Scientist: The target is a DNA topology modulation protein from Bacillota: MKKIIVIGPSGSGKSTLARKIAPILNLPLYHLDQLFWQAGWKSISQEAFTEKLQEIVKKEEWIIDGNFNHSLEIRIEKADAIIFLDVPRRLYFPRIFKRYFQNYGRVRVDMSPGCVEQLDTEFLKFVWTFSKKVRPSLIEKLKGLKPEQTLIVLRSKKEVNFFIENLPSSKSDKT

The starting design is this minibinder: MLEQLQRLMRRLFEGEDWWPEFEREFREKAKGIPDEQDAMVEFLDILLDYAQKNGSDPRNIGRVRFLKRYIADW

Predicted structure:
């Protein structure tokens, strides 16, 4: 495996996994969020992002961490392996919830009916629902993989840890 | 989900006089965007520009930024 995609929901630990396996496999690591996001909550254009991504996938060796589902086909076309962190919402949503309240400074939920805090509840319901709706789109793109491409699906911390622990062994053990 | 996102954002920015102009701009740009997730990101990107230019409530600007990052990263 020389060209690896790491994908999964926000808060699933995909960046942590990518950082752990990159030195083990001796592969350069690219984080898509670092390519896309600039200081001050600004992003580069979709055209500039696509151009940067196309330059990376031309290389002989890479690990690319990130979904950015609109550009996934560019990576799939060149990848040897796809590692999909298919972690249930109950495991990653607490991190999303914590991020939201840390950034906007409110922990109180005891508000009068009809006030702005009802909008926070609807906002978080939308966030919860979106992850459920978007997963099928990602899965559909994985259905078209070539026979020479490897799909690795990891659904828990135990499976992730087992995968990492056996990564060098899978190259040397045939017993 | 785009319709649900639009309704939620409309409520956050209720009373803003720039909303019809924002909606027109988004409709034009959405014509070239077949993917719903990409359309959502574009919707929030344009909305963020309008909200910042017009000095909207910083909490609502923060909510737009959060959603844009959350949806785009998916």
């Amino acid at each position: 495996m020389k060209k690896i995609i790491v994908i999964g929901p926000s808060g699933s630990g995909k960046s942590t996994l990518a950082r752990k396996i990159a030195p083990i496999l001796n592969l350069p690591l690219y984080h898509l969020d670092q390519l896309f996001w600039q200081a001050g909550w600004k992003s580069i254009s979709q055209e500039a992002f696509t151009e940067k991504l196309q330059e990376i996938v031309k290389k002989e060796e890479w690990i690319i961490d990130g979904n950015f589902n609109h550009s996934l086909e560019i990576r799939i076309e060149k990848a040897d392996a796809i590692i999909f962190l298919d972690v249930p919402r109950r495991l990653y949503f607490p991190r999303i919830f914590k991020r939201y309240f840390q950034n906007y400074g409110r922990v109180r939920v005891d508000m009068s009916p009809g006030c702005v805090e009802q909008l926070d509840t609807e906002f978080l319901k939308f966030v919860w629902t979106f992850s459920k709706k978007v997963r099928p789109s990602l899965i559909e793109k994985l259905k078209g993989l070539k026979p020479e491409q490897t799909l690795i699906v990891l659904r828990s911390k135990k499976e992730v840890n087992f995968f990492i622990e056996n990564l060098p062994s899978s190259k040397s053990d045939k017993t | 989900m785009l319709e649900q996102l639009q309704r939620l954002m409309r409520r956050l920015f209720e009373g803003e006089d720039w909303w019809p102009e924002f909606e027109r701009e988004f409709r034009e740009k959405a014509k070239g965007i077949p993917d719903e997730q990409d359309a959502m990101v574009e919707f929030l990107d344009i909305l963020l520009d309008y909200a910042q230019k017009n000095g909207s409530d910083p909490r609502n600007i923060g909510r737009v930024r959060f959603l844009k990052r959350y949806i785009a990263d998916w």

How does it sit?

Colleague: The structures and binding outcomes we discuss are all calculated, never measured. The binder's first helix lies against target Phe123 and Phe126, and its third touches Phe130. In the fourth, binder Phe66 meets target Arg99, Tyr100, Tyr104 and Phe123, while binder Tyr70 reaches target Ile96, Val127 and Phe130. Binder Arg69 rests against target Trp37 and Trp41.

Scientist: What about a mutant with Arg69Lys, Tyr70Glu, Ile71Val and Ala72Leu?

Colleague: Predicted affinity decreases sharply. These neighboring fourth-helix positions originally face target Trp37, Trp41 and Phe130. The mutant has no reliable placement, so contacts cannot identify a culprit.

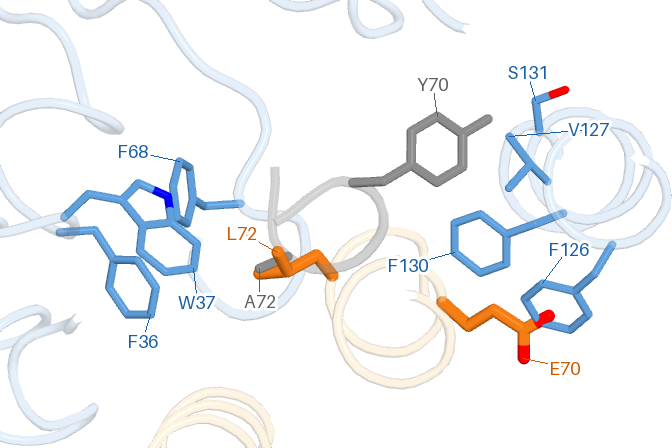
Tyr70Glu and Ala72Leu overlaid on the starting pose near target Trp37 and Phe130, with old side chains gray, new ones orange and target residues blue. These views use one predicted model apiece and draw its polar contacts as dashes; the description keeps to bonds found in a majority of the models.

Scientist: And Leu12Met, Phe66Glu, Ala72Leu and Asp73Glu?

Colleague: This is expected to be a weaker binder. Binder Glu66 forms a salt bridge with target Arg99 but gives up the ring's contacts with Tyr100 and Phe123. Binder Glu73 also lies near the like-charged target Asp33. Either could outweigh the closer fit of binder Leu72.

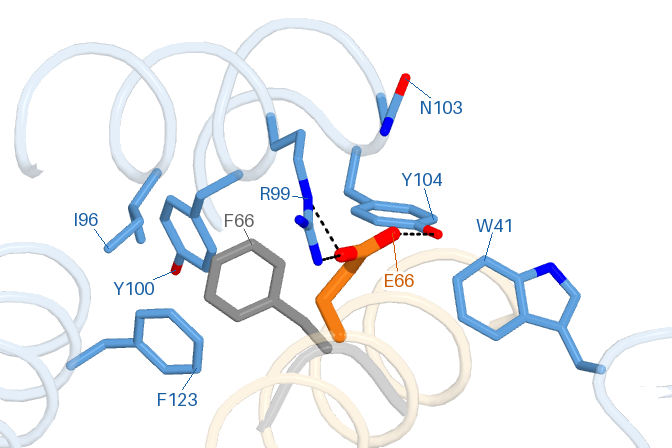
Phe66Glu beside target Arg99, Tyr100 and Tyr104.

Scientist: How about Arg11Pro, Leu67Pro, Tyr70Phe and Asp73His?

Colleague: They are expected to reduce affinity. The binder adopts another pose, and all four positions lose their original partners. Proline lacks the backbone hydrogen that helices rely on, so placing it in two interface helices may be responsible.

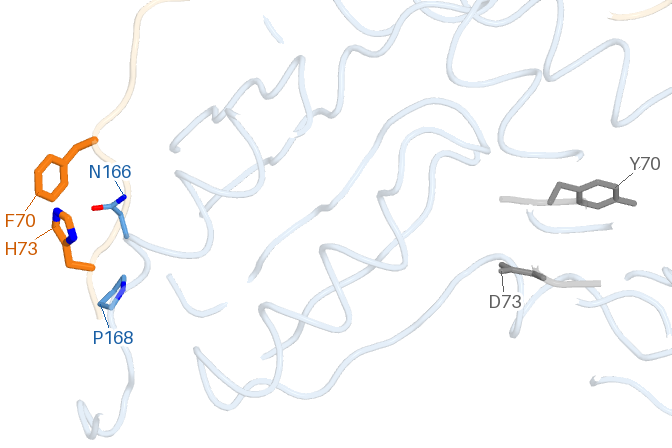
Tyr70Phe and Asp73His with target Asn166 and Pro168, the old binder overlaid on the mutant's pose.

Scientist: Gln4Leu, Met40Ser, Phe66Trp and Arg69Tyr?

Colleague: Expect a large decrease in predicted affinity. Binder Ser40 no longer reaches target Phe130. The bulkier binder Trp66 trades target Arg99 and Tyr100 for Ile96 and Val127, while binder Tyr69 hydrogen-bonds to target Asp33 but leaves Trp41. The new contacts apparently do not compensate.

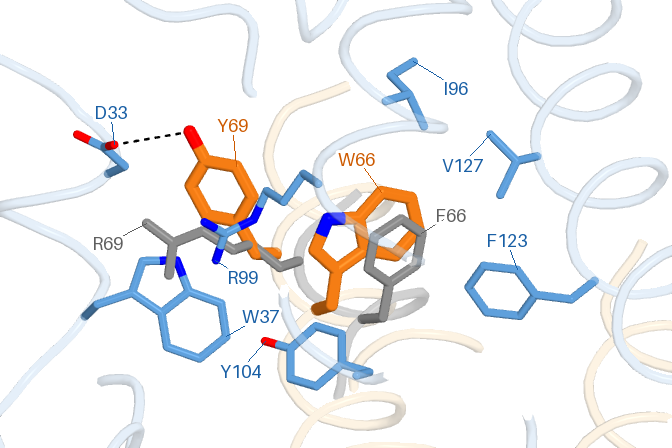
Phe66Trp and Arg69Tyr among target Asp33, Trp37, Ile96 and Tyr104.

Scientist: What do Met1Tyr, Leu8Asn, Arg63His and Phe66Met do?

Colleague: Predicted affinity decreases. Polar Asn8 on the binder only grazes the surface leucine covered, and binder His63 loses arginine's salt bridge to target Asp120. Positions 8, 63 and 66 all let go of target Phe123, which plausibly weakens the hydrophobic center.

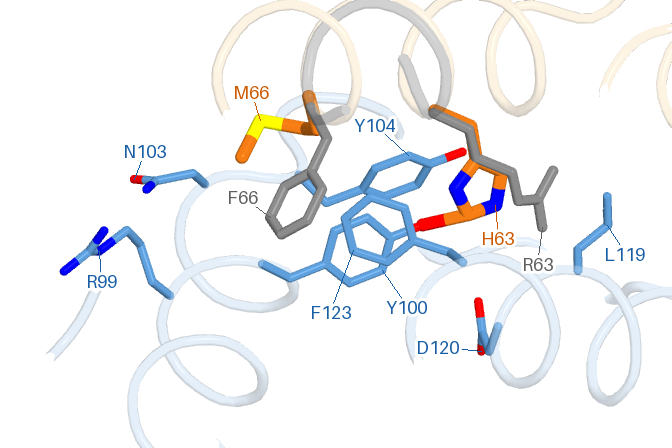
Phe66Met and Arg63His near target Tyr100, Asp120 and Phe123.

Scientist: And Gln37Lys, Asp38Glu, Arg65Gln and Leu67Arg?

Colleague: The mutant is expected to be a much weaker binder, and its position is uncertain. Binder Leu67 originally nestles against target Phe123 and Phe126. A charge may be costly in that greasy spot, though nothing isolates it.

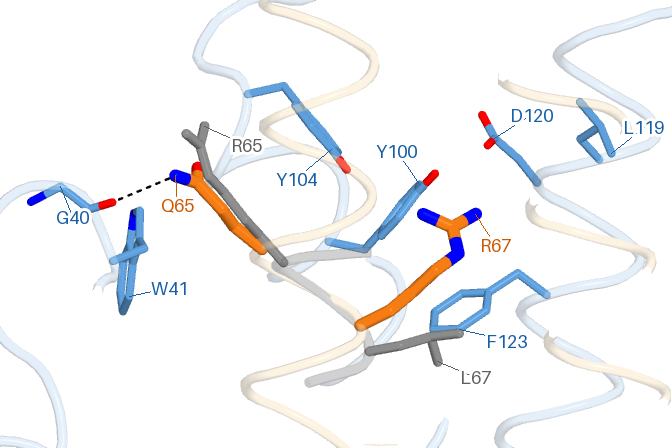
Leu67Arg and Arg65Gln with target Trp41 and Phe123.

Scientist: Take Met9Leu, Phe66Ile, Arg69Met and Asp73Tyr.

Colleague: These are expected to reduce affinity greatly, with no dependable pose to inspect. They remove the ring at binder position 66, the positive charge at 69, and the aspartate that hydrogen-bonds to target Trp37. Any could contribute.

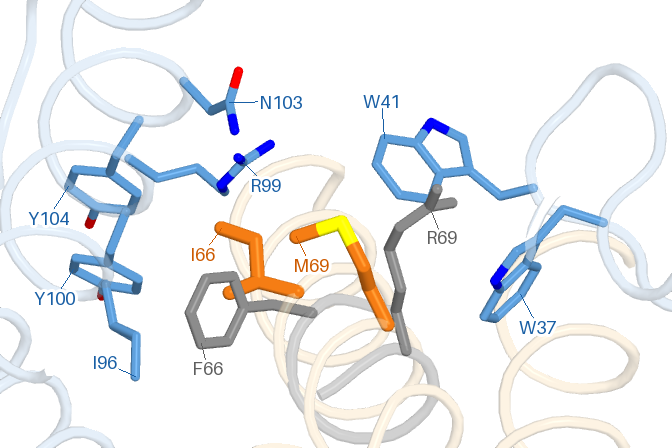
Phe66Ile and Arg69Met with target Trp37, Trp41 and Tyr100.

Scientist: What about Ile71Val with Ala72Arg?

Colleague: Predicted affinity is essentially unchanged. The smaller binder Val71 still touches target Phe130. Binder Arg72 lies along target Phe36, Trp37 and Phe68, which alanine only brushes, so there seems to be room for a long side chain.

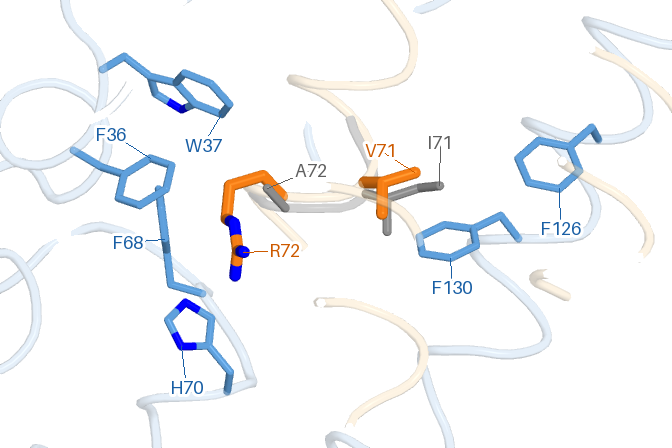
Ala72Arg and Ile71Val near target Phe36, Trp37, Phe68 and Phe130.

Scientist: Leu5Ile with Ala72Ile?

Colleague: This is expected to bind about as well as the start. Binder Ile5 keeps target Phe126, and binder Ile72 fits against the same aromatic cluster as arginine. Binder Gln37 and Met40 slip off target Phe130, perhaps offsetting any gain.

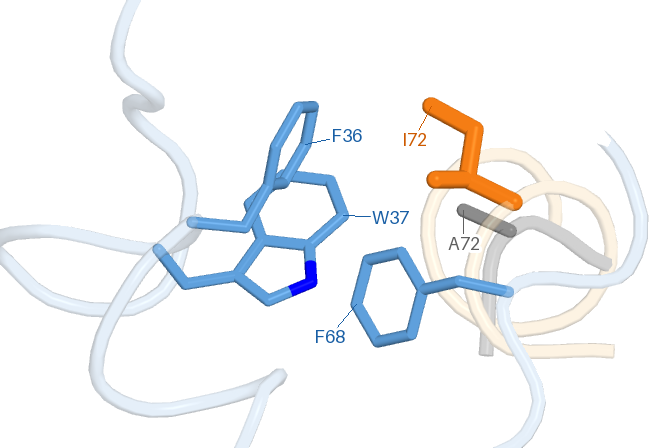
Ala72Ile against target Phe36, Trp37 and Phe68.

Scientist: And Leu67Tyr with Ile71Val?

Colleague: A weaker binder is expected. Binder Tyr67 keeps target Phe123 and Phe126, but binder Leu8 and Arg63 lose Phe123, and the salt bridge from Arg63 to target Asp120 breaks. Since Ile71Val is tolerated alongside Ala72Arg, I suspect the larger, more polar tyrosine displaces its neighbors.

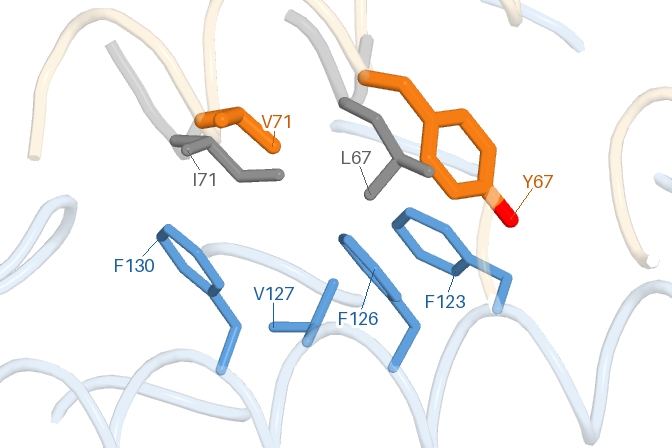
Leu67Tyr and Ile71Val beside target Phe123, Phe126 and Phe130.

Scientist: How does Arg11Ala with Lys68Asn fare?

Colleague: Predicted affinity holds steady. Binder Asn68 touches target Trp37 as lysine does. Binder Ala11 gives up the salt bridge to target Glu122, suggesting that this pairing contributes little.

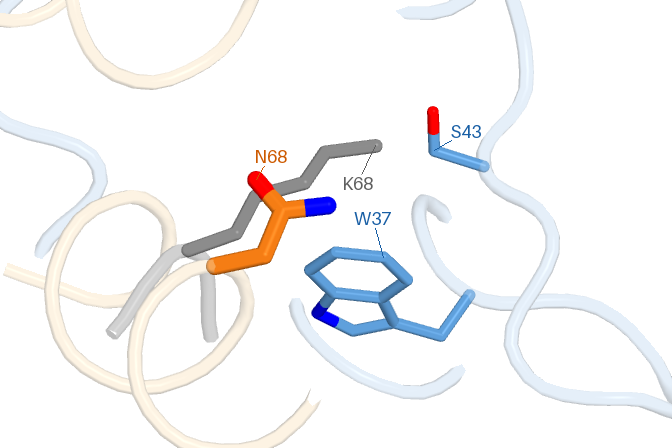
Lys68Asn near target Trp37 and Ser43.

Scientist: Leu8Met with Ala72Ile?

Colleague: Affinity is expected to stay about level. Binder Met8, flexible and still hydrophobic, retains target Glu122, Phe123 and Phe126, while binder Ile72 again meets the aromatic cluster. Binder Arg63 loses target Asp120 here too, so that loss alone probably does not explain the Leu67Tyr result.

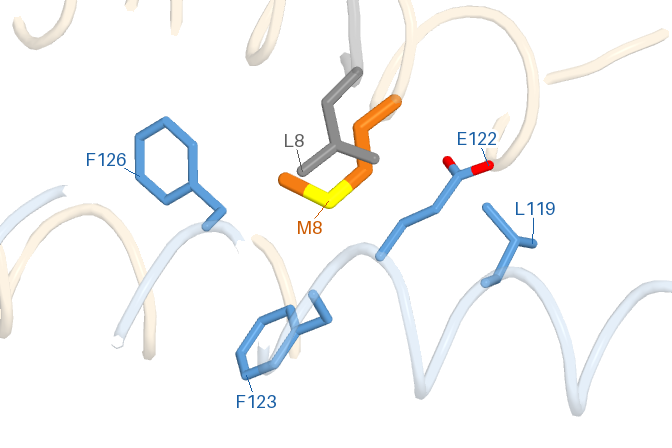
Leu8Met against target Glu122, Phe123 and Phe126.

Scientist: And Leu5Ala with Arg11Ser?

Colleague: No appreciable change in affinity is predicted. Even alanine at binder position 5 reaches target Phe126, and with binder Ser11 the salt bridge to target Glu122 again looks dispensable.

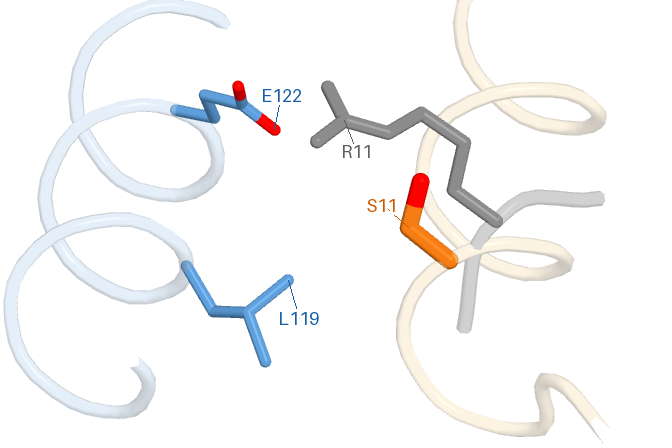
Arg11Ser near target Leu119 and Glu122.

Scientist: What about Met1Phe, Leu8Phe, Phe66Val and Tyr70Ser?

Colleague: Predicted affinity decreases steeply, and the mutant cannot be placed with confidence. The first helix gains two rings while the fourth loses two. Crowding around target Phe126 and gaps near Tyr100 and Val127 are both conceivable.

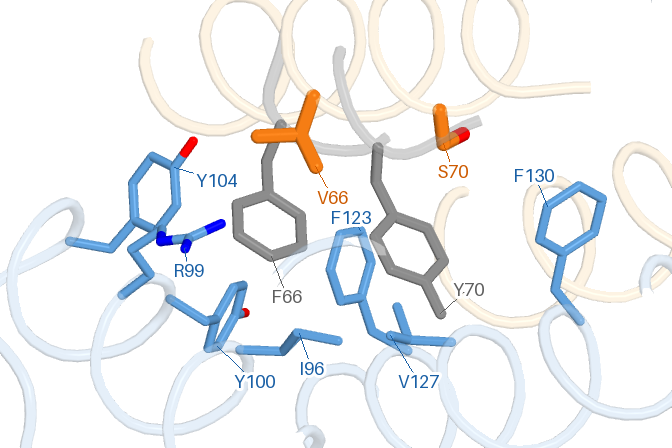
Phe66Val and Tyr70Ser overlaid on the starting pose near target Tyr100, Phe123 and Val127.

Scientist: And Gln4Trp with Arg65His?

Colleague: The pair is expected to enhance affinity, and replaces the start as the running best. Binder Gln4 touches only target Phe126, whereas tryptophan's broad ring also covers Glu122, Lys125 and Thr129 and hydrogen-bonds to Glu122. Binder His65 stays against target Trp41 and adds a hydrogen bond to it. Either may help.

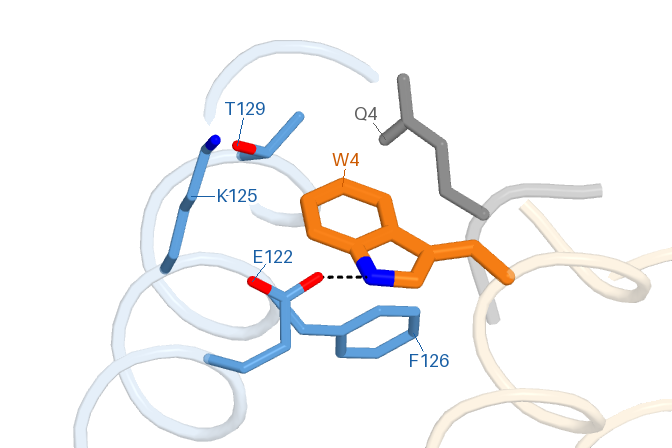
Gln4Trp with target Glu122, Lys125, Phe126 and Thr129.

Scientist: On that design, what about Met40Ser, His65Tyr, Phe66Tyr and Tyr70Thr?

Colleague: They are expected to reduce affinity substantially. Binder Ser40 hardly reaches target Phe130, and short binder Thr70 loses target Ile96 and Phe130. Binder Tyr66 hydrogen-bonds to the backbone of target Ile96 but leaves Tyr104 and Phe123. Lost hydrophobic contact seems a likely cause.

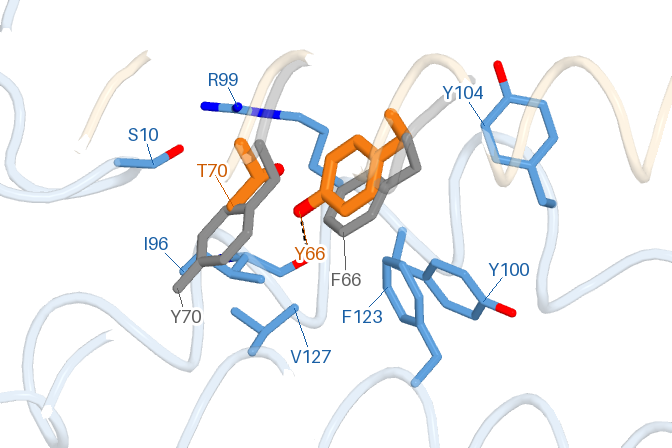
Phe66Tyr and Tyr70Thr among target Ile96, Arg99, Tyr100 and Val127.

Scientist: And Asp45His, Lys68Tyr, Tyr70Glu and Ala72Leu on the running best?

Colleague: Predicted affinity increases, and all four carry forward. Binder His45 now reaches target Phe36 and Gln46. Binder Tyr68 lies against target Phe36 and Trp37 and hydrogen-bonds to Gln46, while binder Leu72 extends from target Trp37 to Phe36 and Phe68. Binder Glu70 keeps target Ile96 and Val127, hydrogen-bonds to Ser10 and forms a salt bridge with Arg99.

Tyr70Glu and Ala72Leu also appear in the first mutant, so their value seems to depend on context. Retaining binder Arg69 could matter, but other positions differ too.

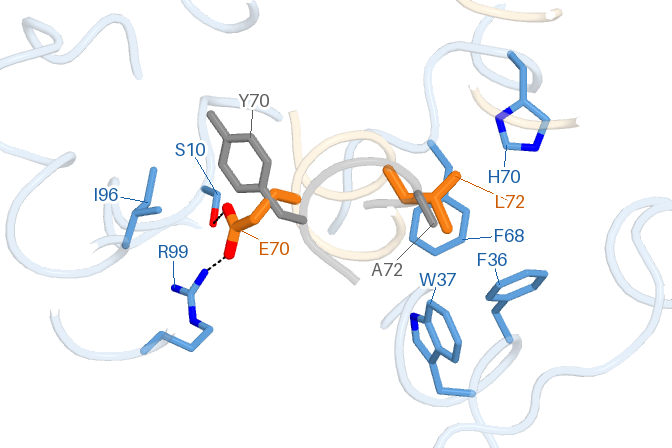
Tyr70Glu and Ala72Leu with target Ser10, Phe36, Trp37, Phe68 and Arg99.

Scientist: What if Phe43Tyr and Ile71Val are added?

Colleague: Predicted affinity stays about the same, so the running best stands. Binder position 43 makes no lasting target contact with either ring, and binder Val71 preserves the contact with target Phe130.

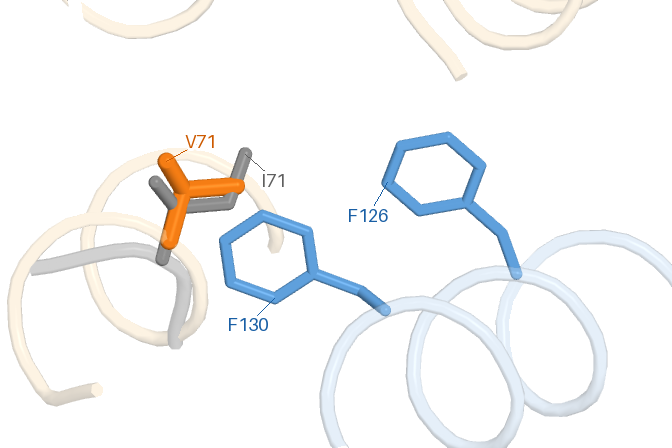
Ile71Val near target Phe126 and Phe130.

Scientist: Which design is best overall?

Colleague: The one combining Gln4Trp, Asp45His, Arg65His, Lys68Tyr, Tyr70Glu and Ala72Leu. It has a confidently modelled interface and is expected to be a much stronger binder than the start.

Its sequence is: MLEWLQRLMRRLFEGEDWWPEFEREFREKAKGIPDEQDAMVEFLHILLDYAQKNGSDPRNIGRVHFLYREILDW

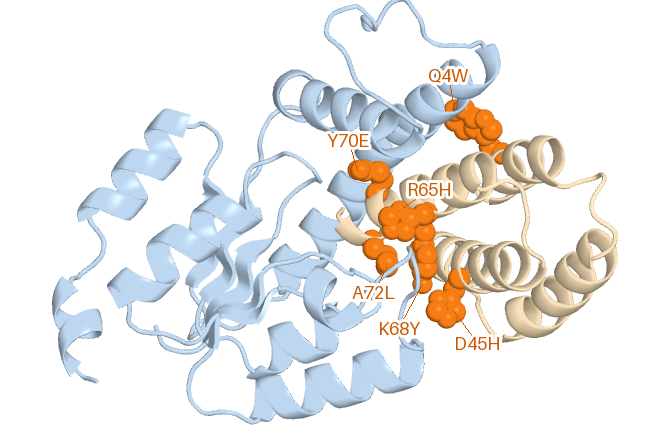
The final complex, with the target pale blue, the binder pale orange and side chains that differ from the start as orange spheres.

Scientist: So what does this target want from a binder?

Colleague: The predictions favor covering two aromatic patches. Around target Phe123, Phe126 and Phe130, they favor tryptophan at binder position 4, leucine or methionine at 8, methionine at 40, phenylalanine at 66, leucine at 67, and isoleucine or valine at 71. Around target Phe36, Trp37 and Trp41, they favor histidines at binder positions 45 and 65, tyrosine at 68 and leucine at 72. These gains come in groups, so individual credit is uncertain.

In the best model, binder Arg69 pairs with target Asp33, and binder Glu70 with target Arg99. Binder Trp74, never varied, sits among target Pro9, Phe130 and Val134. Binder positions 5 and 11 look forgiving.

Avoid prolines in the interface helices and small polar residues at binder positions 8, 40 and 70. Be wary of replacing binder Phe66, Leu67, Arg69 or Asp73: every mutant that does so has lower predicted affinity, although each carries other mutations too.